# Substitutions in a nanobody designed against ModE

The target was the molybdenum transport protein ModE from Enterobacterales.

Target sequence: MQQHVDVLLADGKTRLKVALTAQSGERLGLEEGKEVLILLKAPWVGITQDATIARAADNQLSGTISHIERSAEQCEVLMALPDGQTLCATIPAADAATLKEGDDVIAWFNADSVIIATLC

Starting nanobody (VHH), numbered sequentially along the chain: DVQLVESGGGLVQAGGSLRLSCAASGFTSDSSGSYWGRQAPGKGREWVSDIGGYDDTKYYASSVKGRFTISRDNAKNTLYLQMNNLKPEDTALYYCVKLGFSPDGKAEIVWGQGTQVTVSS

Predicted starting complex, target first:
């Protein structure tokens, strides 16, 4: 059974939609107000400059490309968020062909791609 | 292979209705968002409607609100656009877009090739 939670980021304004199993929520002791860590696997993060496309995703985060590491098949894109944190995405090289450091971009990802961890 | 295939377009008189379908295959998850766009001859692409993967929230461009209805059948991996009270200005190539994951696990934005809708006056 799937449980849906909203996670408020440290900026106090950005909310992420998270889908996890009810068993996972119970094991983590999730309740309103509990502080958690958010983890995203780089291949599960998409990058776009088209806000209309991004709006269709479960989650969007805006930021600026701080670094691109290019290879023949794929690129690792590092994105600086307004709060100073860094998000990593691994995307096909063709999708990154027009991207460069300093570009404003939107990271998008599904609610079930978000990993929640607790501090112990 | 991830694919989106649109169908249901055609020629219709003003005031008529059409139902567009977008069949998705090759994706590993249905939780990603989807949308319909359109492109009239000689014009740029226009967003029409989207539906969220998370909570079925639906949005519409002001030019189609009240006339078009987006829906989704997750069991069939199919996105729909019910278009009522069609107007000549609705004439366009209609295409769907899906944000999802390919079988190799990568996040992808996939575009359909589109289905033509022509509304005669």
């Amino acid at each position: 059974m799937q449980q849906h939670v909203d996670v408020l980021l440290a900026d106090g304004k950005t909310r992420l939609k998270v889908a996890l199993t009810a068993q996972s929520g119970e094991r983590l002791g999730l309740e309103e107000g509990k502080e958690v860590l958010i983890l995203l696997k780089a291949p599960w993060v998409g990058i776009t400059q088209d806000a209309t496309i991004a709006r269709a995703a479960d989650n969007q985060l805006s930021g600026t490309i701080s670094h691109i590491e290019r290879s023949a098949e794929q690129c690792e894109v590092l994105m600086a968020l307004p709060d100073g944190q860094t998000l990593c995405a691994t995307i096909p090289a063709a999708d990154a062909a027009t991207l460069k450091e300093g570009d404003d971009v939107i990271a998008w990802f599904n609610a079930d791609s978000v990993i929640i961890a607790t501090l112990c | 292979d991830v694919q989106l295939v649109e169908s249901g377009g055609g020629l219709v008189q003003a005031g008529g209705s059409l139902r567009l379908s977008c069949a998705a295959s090759g994706f590993t998850s249905d939780s990603s968002g989807s949308y319909w766009g359109r492109q009239a001859p000689g014009k740029g692409r226009e967003w029409v409607s989207d539906i969220g993967g998370y909570d079925d929230t639906k949005y519409y461009a002001s030019s189609v609100k009240g006339r078009f209805t987006i829906s989704r059948d997750n069991a069939k991996n199919t996105l729909y656009l019910q278009m009522n009270n069609l107007k000549p200005e609705d004439t366009a190539l209609y295409y769907c877009v899906k944000l999802g994951f390919s079988p190799d696990g990568k996040a992808e934005i996939v575009w359909g090739q589109g289905t033509q809708v022509t509304v005669s006056s």

All structures and outcomes described here were predicted computationally, and none has been tested by experiment.

## L99I

Replacing L99 in the binder's CDR3 with isoleucine reduced predicted binding. In the starting design, the leucine lay against a hydrophobic patch formed by target I53, A57 and W108. The variant could not be placed on the target with confidence, so its contacts were unknown. Isoleucine is as large as leucine and similarly hydrophobic but branches closer to the backbone, which suggested that shape mattered here. The starting design remained the template.

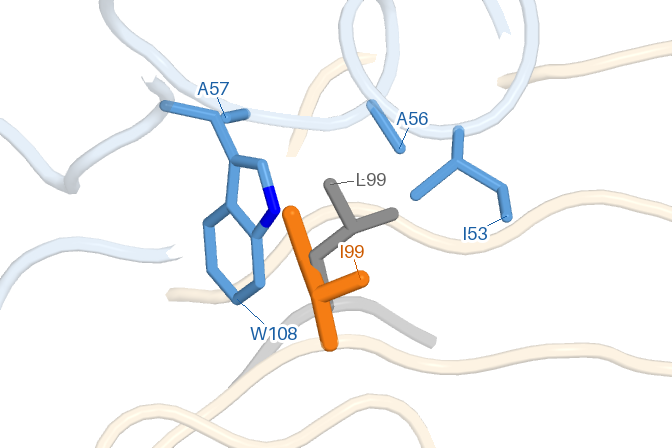
L99I is shown with the old side chain in gray, the new one in orange, and target I53, A56, A57 and W108 in blue. Only one of the repeated predictions is pictured each time, with dashes for its possible hydrogen bonds; some don't hold up in repeat predictions, and the text doesn't count them.

## Y54E

Predicted binding fell with Y54E in CDR2, and the substitution was dropped. The tyrosine had touched target H4, K17, V18, D58 and A111 and made a backbone hydrogen bond to D58. No reliable pose emerged with glutamate. Losing the broad ring surface was a plausible cause, perhaps compounded by a negative charge close to target D58.

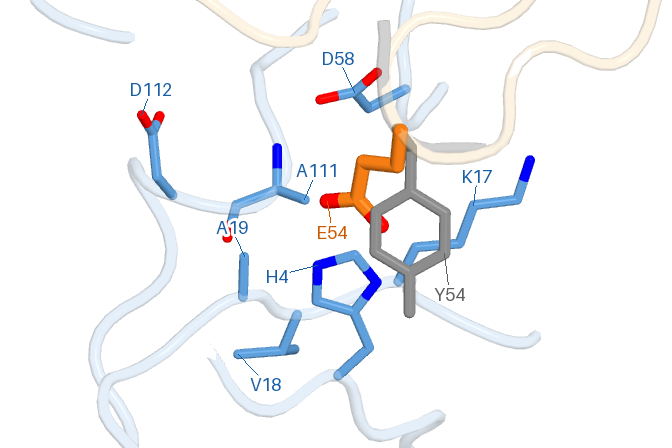
The Y54E variant is laid onto the template's pose, near target H4, K17, V18, D58 and A111.

## F101W

The CDR3 substitution F101W reduced predicted binding, leaving the template as it was. Binder F101 had rested against target W44 and N110, whereas the tryptophan variant had no dependable binding geometry. Tryptophan preserves aromatic character, so an aromatic ring alone appeared insufficient. The larger indole may not have fitted the space beside target W44.

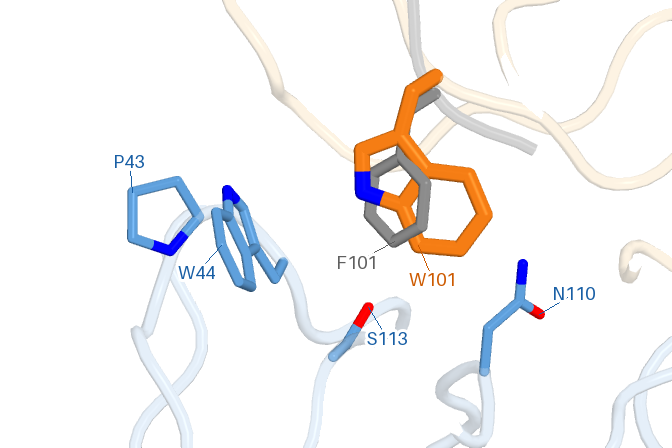
F101W is shown with target P43, W44, N110 and S113.

## L99E

With glutamate in place of binder L99, predicted binding was reduced, and the variant was set aside. Its position on the target was too uncertain to assign contacts. A carboxylate is costly to bury against residues such as target I53, A57 and W108, which the leucine had covered. Together with L99I, this suggested a need for both nonpolar character and a particular shape.

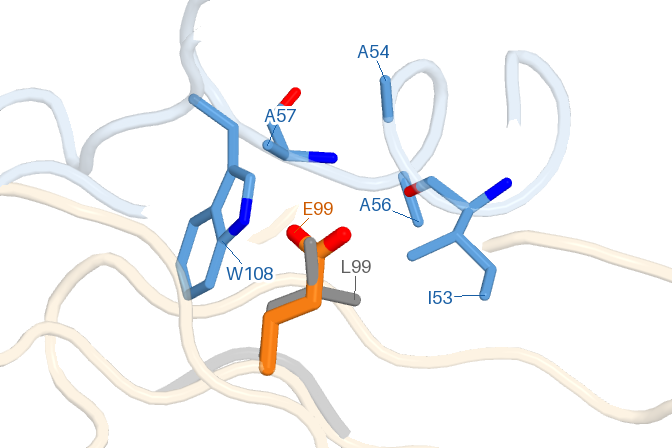
The L99E variant is overlaid on the template's pose, beside target I53, A56, A57 and W108.

## F101E

Changing binder F101 to glutamate lowered predicted binding, so the template kept its phenylalanine. The ring had contacted target W44 and N110, and no convincing complex was predicted without it. A charged, flexible side chain would be a poor partner for the flat surface of target W44. Since tryptophan had also done worse, the site seemed to prefer a nonpolar ring of moderate size.

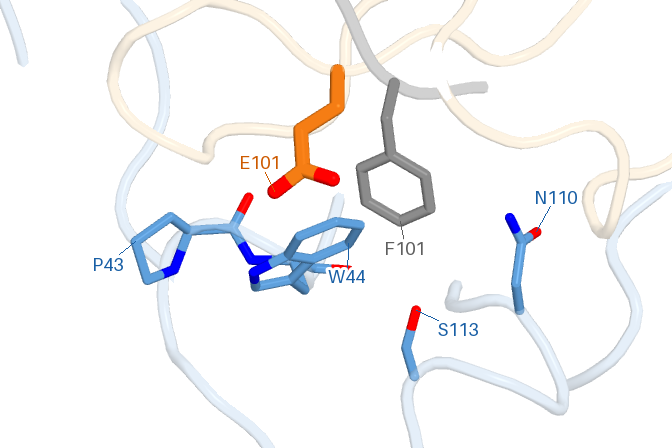
The F101E variant is laid onto the template's pose, with target P43, W44, N110 and S113.

## Y54T

Y54T reduced predicted binding and was not retained. The tyrosine's contacts with target H4, K17, V18, D58 and A111 gave way to an uncertain pose. Threonine is uncharged, so repulsion from target D58 could not account for both this result and Y54E. The simpler inference was that both variants lacked the reach and surface of an aromatic side chain.

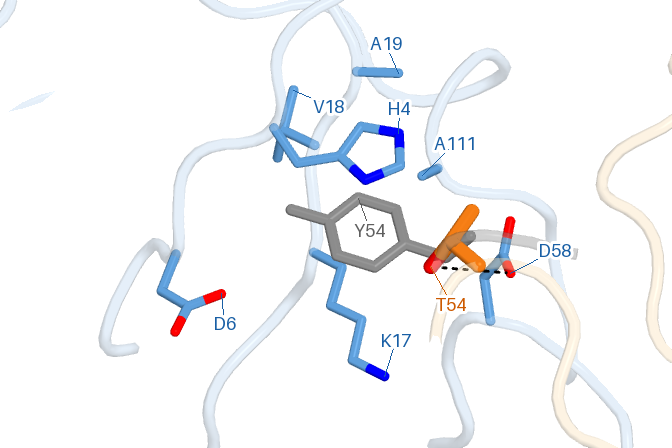
Y54T is shown among target H4, K17, V18, D58 and A111.

## K106R

The CDR3 substitution K106R improved predicted binding. Lysine had formed a hydrogen bond with target Q74. Arginine kept that bond and also lay against target P92, although binder S31 lost its hydrogen bond to target D112 elsewhere. The flat guanidinium group of arginine can donate hydrogen bonds while offering a surface for packing, and the added contact probably outweighed the loss. This variant became the template.

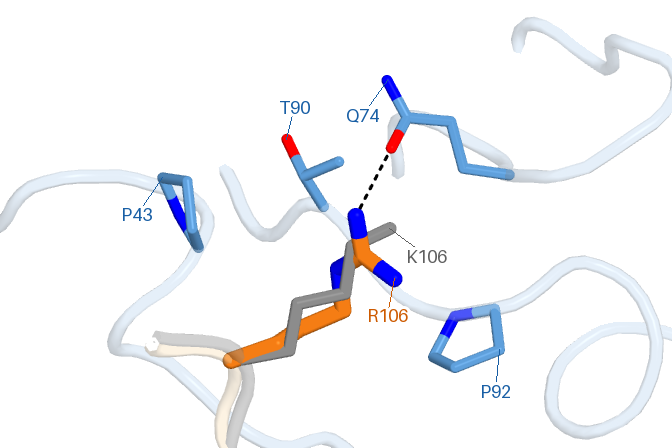
K106R is shown with target P43, Q74, T90 and P92.

## S32A

Predicted binding was reduced by S32A in CDR1, and serine stayed in the template. Both serine and alanine only grazed target N110, so the contacts did not explain the result. The hydroxyl may have supported the loop or a weak polar interaction.

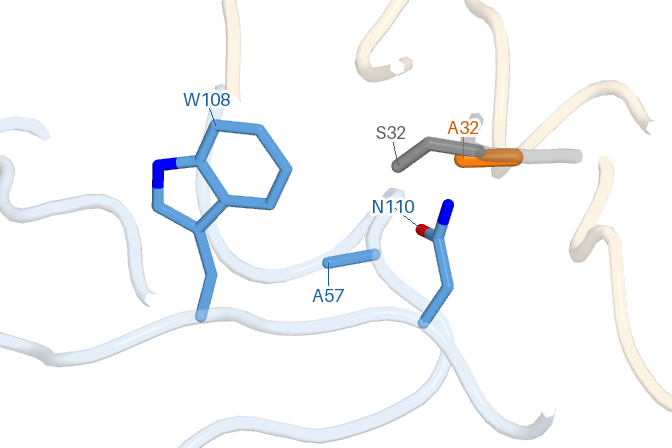
S32A is shown near target A57, W108 and N110.

## G33P

Proline in place of G33 in CDR1 improved predicted binding. Glycine had made marginal contact with target A56, while the proline ring settled against target A57 and D58. Proline supplies nonpolar surface where glycine has no side chain, and it restricts the backbone, so better filling and a stiffer loop could both have contributed. The template now carried K106R+G33P.

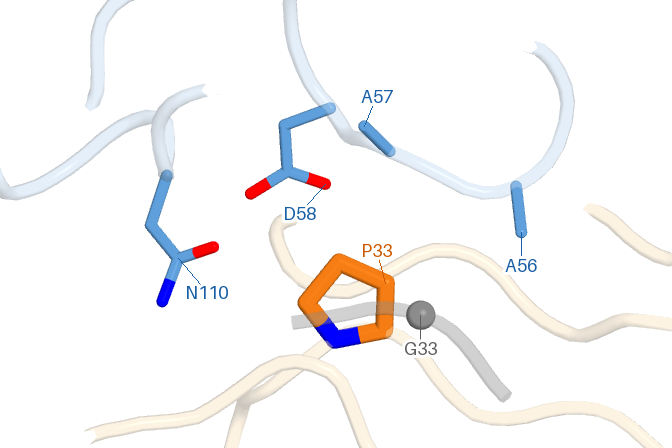
G33P is shown beside target A56, A57, D58 and N110.

## G105A

G105A in CDR3 left predicted binding essentially unchanged. Glycine had only brushed target P43 and W44. Alanine made a backbone hydrogen bond to W44, and the bond between binder R106 and target Q74, which had lapsed in the current template, reappeared. These additions brought no clear benefit, a reminder that extra hydrogen bonds in a model need not make a better design. The substitution was not carried forward.

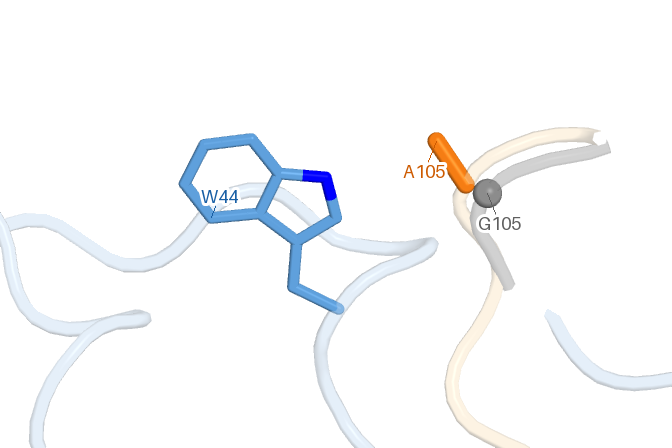
G105A is shown next to target W44.

## I109P

Predicted binding improved when I109 in CDR3 became proline. Both residues lay against target I53 and W108, so a change of partners could not explain the gain. Proline may have held the end of the loop in a suitable conformation while preserving the hydrophobic contact. The template became K106R+G33P+I109P.

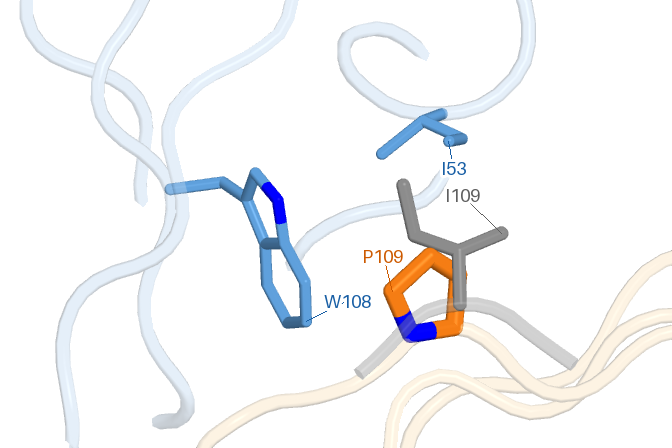
I109P is shown with target I53 and W108.

## A107Y

A107Y in CDR3 sharply reduced predicted binding and was discarded. Alanine had sat against target W44 and W108, with its backbone hydrogen-bonded to the backbone of target P43. The tyrosine variant had no trustworthy placement. A bond between backbones requires the chains to approach closely, and a bulky ring probably could not fit beside the tryptophans without pushing the chains apart.

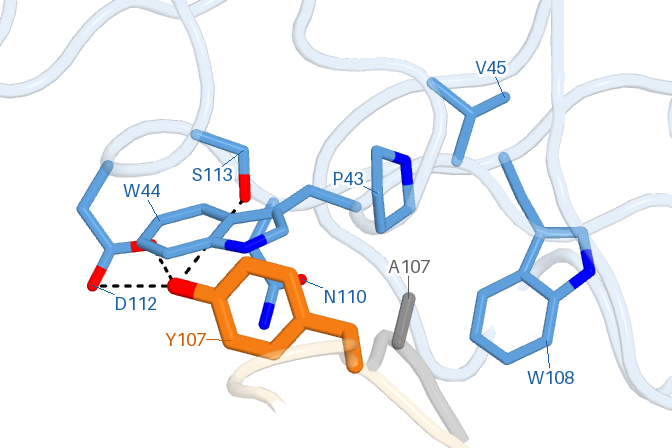
A107Y is shown among target P43, W44, V45, W108 and N110.

## L99Y

Tyrosine at binder position 99 greatly reduced predicted binding, and the template kept L99. In that template, leucine contacted target I53, A56, A57 and W108 and made a backbone hydrogen bond to target N110. Tyrosine instead lay against target A57, W108, F109 and N110, hydrogen-bonded to the backbone of target W44, and formed a backbone-to-backbone bond with target A56. It no longer touched target I53.

Other binder residues changed partners too. Y35 left target I53, gaining contact with target R55 and a hydrogen bond to the backbone of target T52. Binder D50 lost contact with target A56, and binder A107 with target W108. The larger ring seemed to win its new interactions by disturbing the surrounding hydrophobic fit. Like the isoleucine and glutamate variants, it pointed to a site closely matched to leucine.

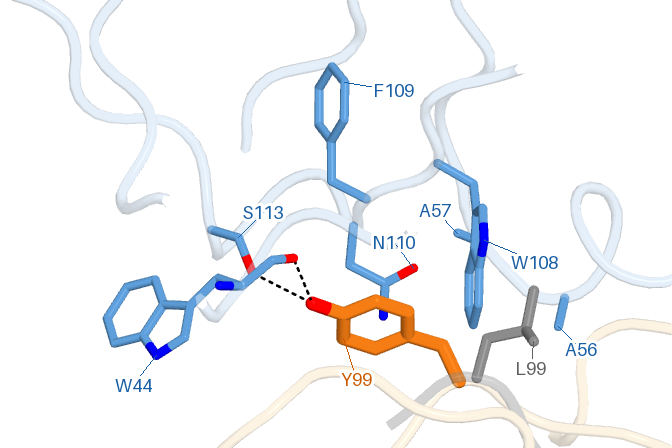
L99Y is shown with target W44, A56, A57, W108, F109 and N110.

## E108S

The CDR3 substitution E108S improved predicted binding. Glutamate had scarcely reached target W108, whereas serine contacted target P92 and hydrogen-bonded to target D95. Elsewhere, binder S31 regained its bond to target D112 and binder R106 added contact with target I91, while binder P109 lost contact with target W108. A small hydroxyl-bearing residue can donate a hydrogen bond to an aspartate that glutamate would tend to repel, which may explain the gain. The template became K106R+G33P+I109P+E108S.

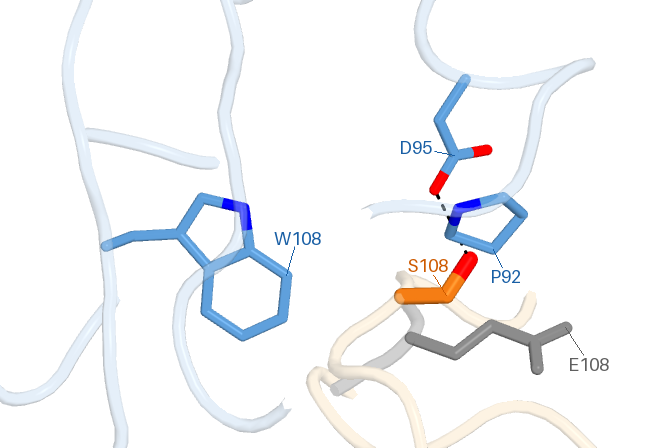
E108S is shown with target P92, D95 and W108.

## S29F

Predicted binding stayed about the same with S29F in CDR1, which was not adopted. Binder S29 had hydrogen-bonded to target D112 in the starting design, but it had no consistent target contact in the current template. Phenylalanine found none either. The position had apparently ended up outside the interface, where added hydrophobic surface had nothing to cover.

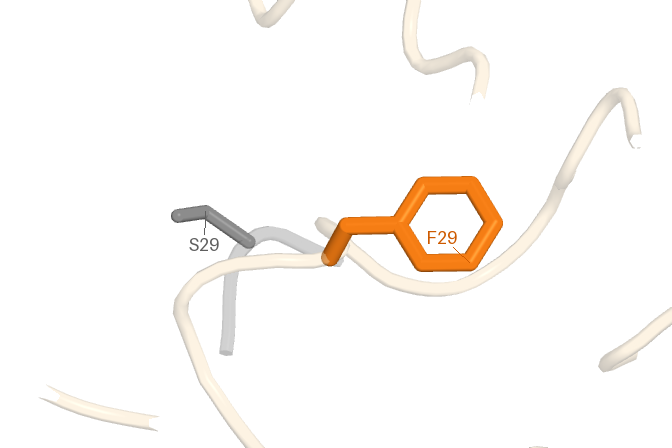
S29F is shown with the template binder laid onto the variant's pose and no target residue close enough to draw.

## R106Y

Exchanging binder R106 for tyrosine made no appreciable difference to predicted binding. Arginine had hydrogen-bonded to target Q74 and lain along target Q74, T90, I91 and P92. Tyrosine kept the bond and most of that surface, trading target I91 for P43. A positive charge therefore seemed dispensable, and a flat group able to hydrogen-bond appeared to be the useful shared feature. Arginine remained in the template.

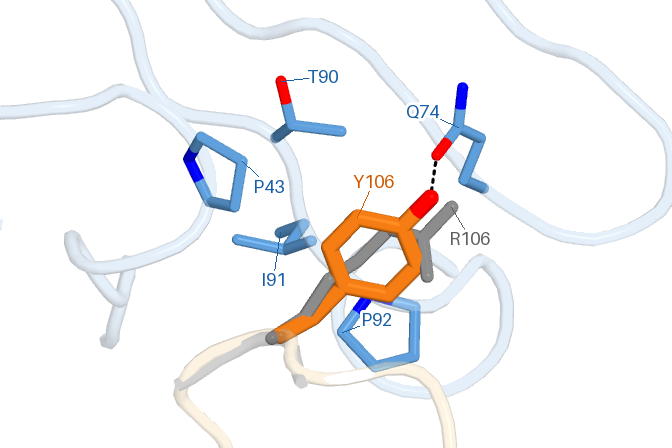
R106Y is shown with target P43, Q74, T90, I91 and P92.

## Y54W

Y54W in CDR2 left predicted binding roughly unchanged, and the template kept its tyrosine. By this stage binder Y54 rested only against target A111. Tryptophan instead lay against target H4 and hydrogen-bonded to it, apparently an even exchange. This was consistent with a preference for aromatic residues, although glutamate and threonine had been tried in the starting design, where the position was more extensively engaged.

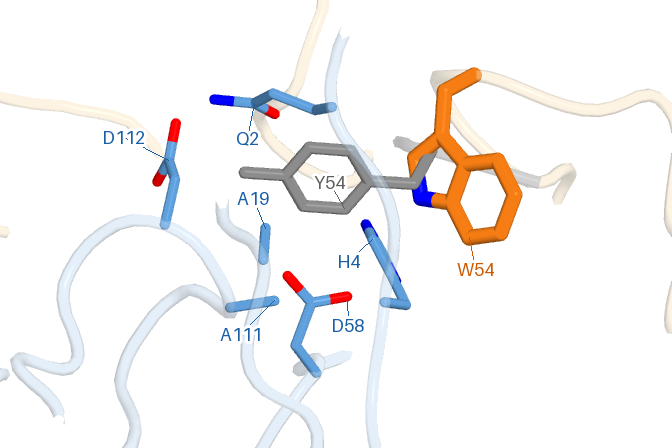
Y54W is shown near target Q2, H4, D58, A111 and D112.

## The final design

The best design carried G33P+K106R+E108S+I109P. Its predicted binding was greatly improved over the starting design, and its interface was modelled with confidence.

Final sequence: DVQLVESGGGLVQAGGSLRLSCAASGFTSDSSPSYWGRQAPGKGREWVSDIGGYDDTKYYASSVKGRFTISRDNAKNTLYLQMNNLKPEDTALYYCVKLGFSPDGRASPVWGQGTQVTVSS

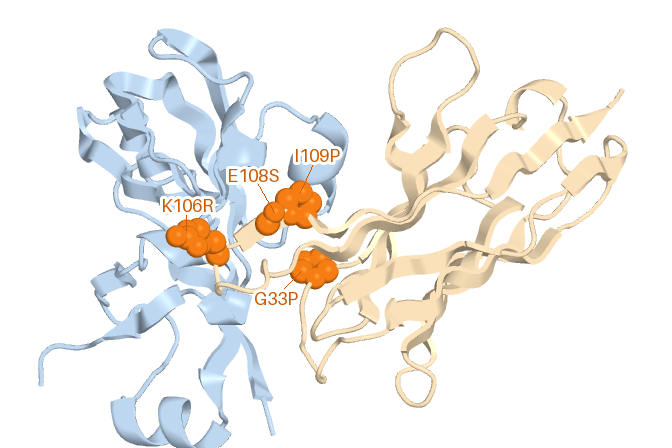
The whole final complex is shown with the target in pale blue, the binder in pale orange, and the side chains that differ from the start as orange spheres.

## What the predictions favored against ModE

The predictions favored a close hydrophobic fit over target I53, A56, A57 and W108. Binder L99 covered this patch, with Y35, P109 and W111 also gathered around target I53. Beside it, target W44 was met by binder F101 and A107, the latter also bonding backbone to backbone with target P43. Leucine at 99, phenylalanine at 101 and a small residue, alanine, at 107 did better than every replacement tried.

The gains came from around this core. Binder position 106 favored a flat, hydrogen-bonding side chain, arginine or tyrosine, against target Q74, T90 and P92. Position 108 favored serine, a small donor, near target D95. Proline was preferred at binder positions 33 and 109, possibly because it stiffened the loops.

In the final model, binder S31 and S32 hydrogen-bonded to target D112 and N110, respectively, and binder Y35 to target T52. The framework took part as well, with binder W47 against target T52 and R55, and binder R45 in a salt bridge with target D50.

The predictions argued against extra bulk at binder positions 99, 101 and 107, branching near the backbone at 99, glutamate at 54, 99, 101 or 108, and removing the ring at 54 or the hydroxyl at 32. New contacts were no guarantee of better predicted binding, least of all when they came at the expense of the fit around target I53 and W108.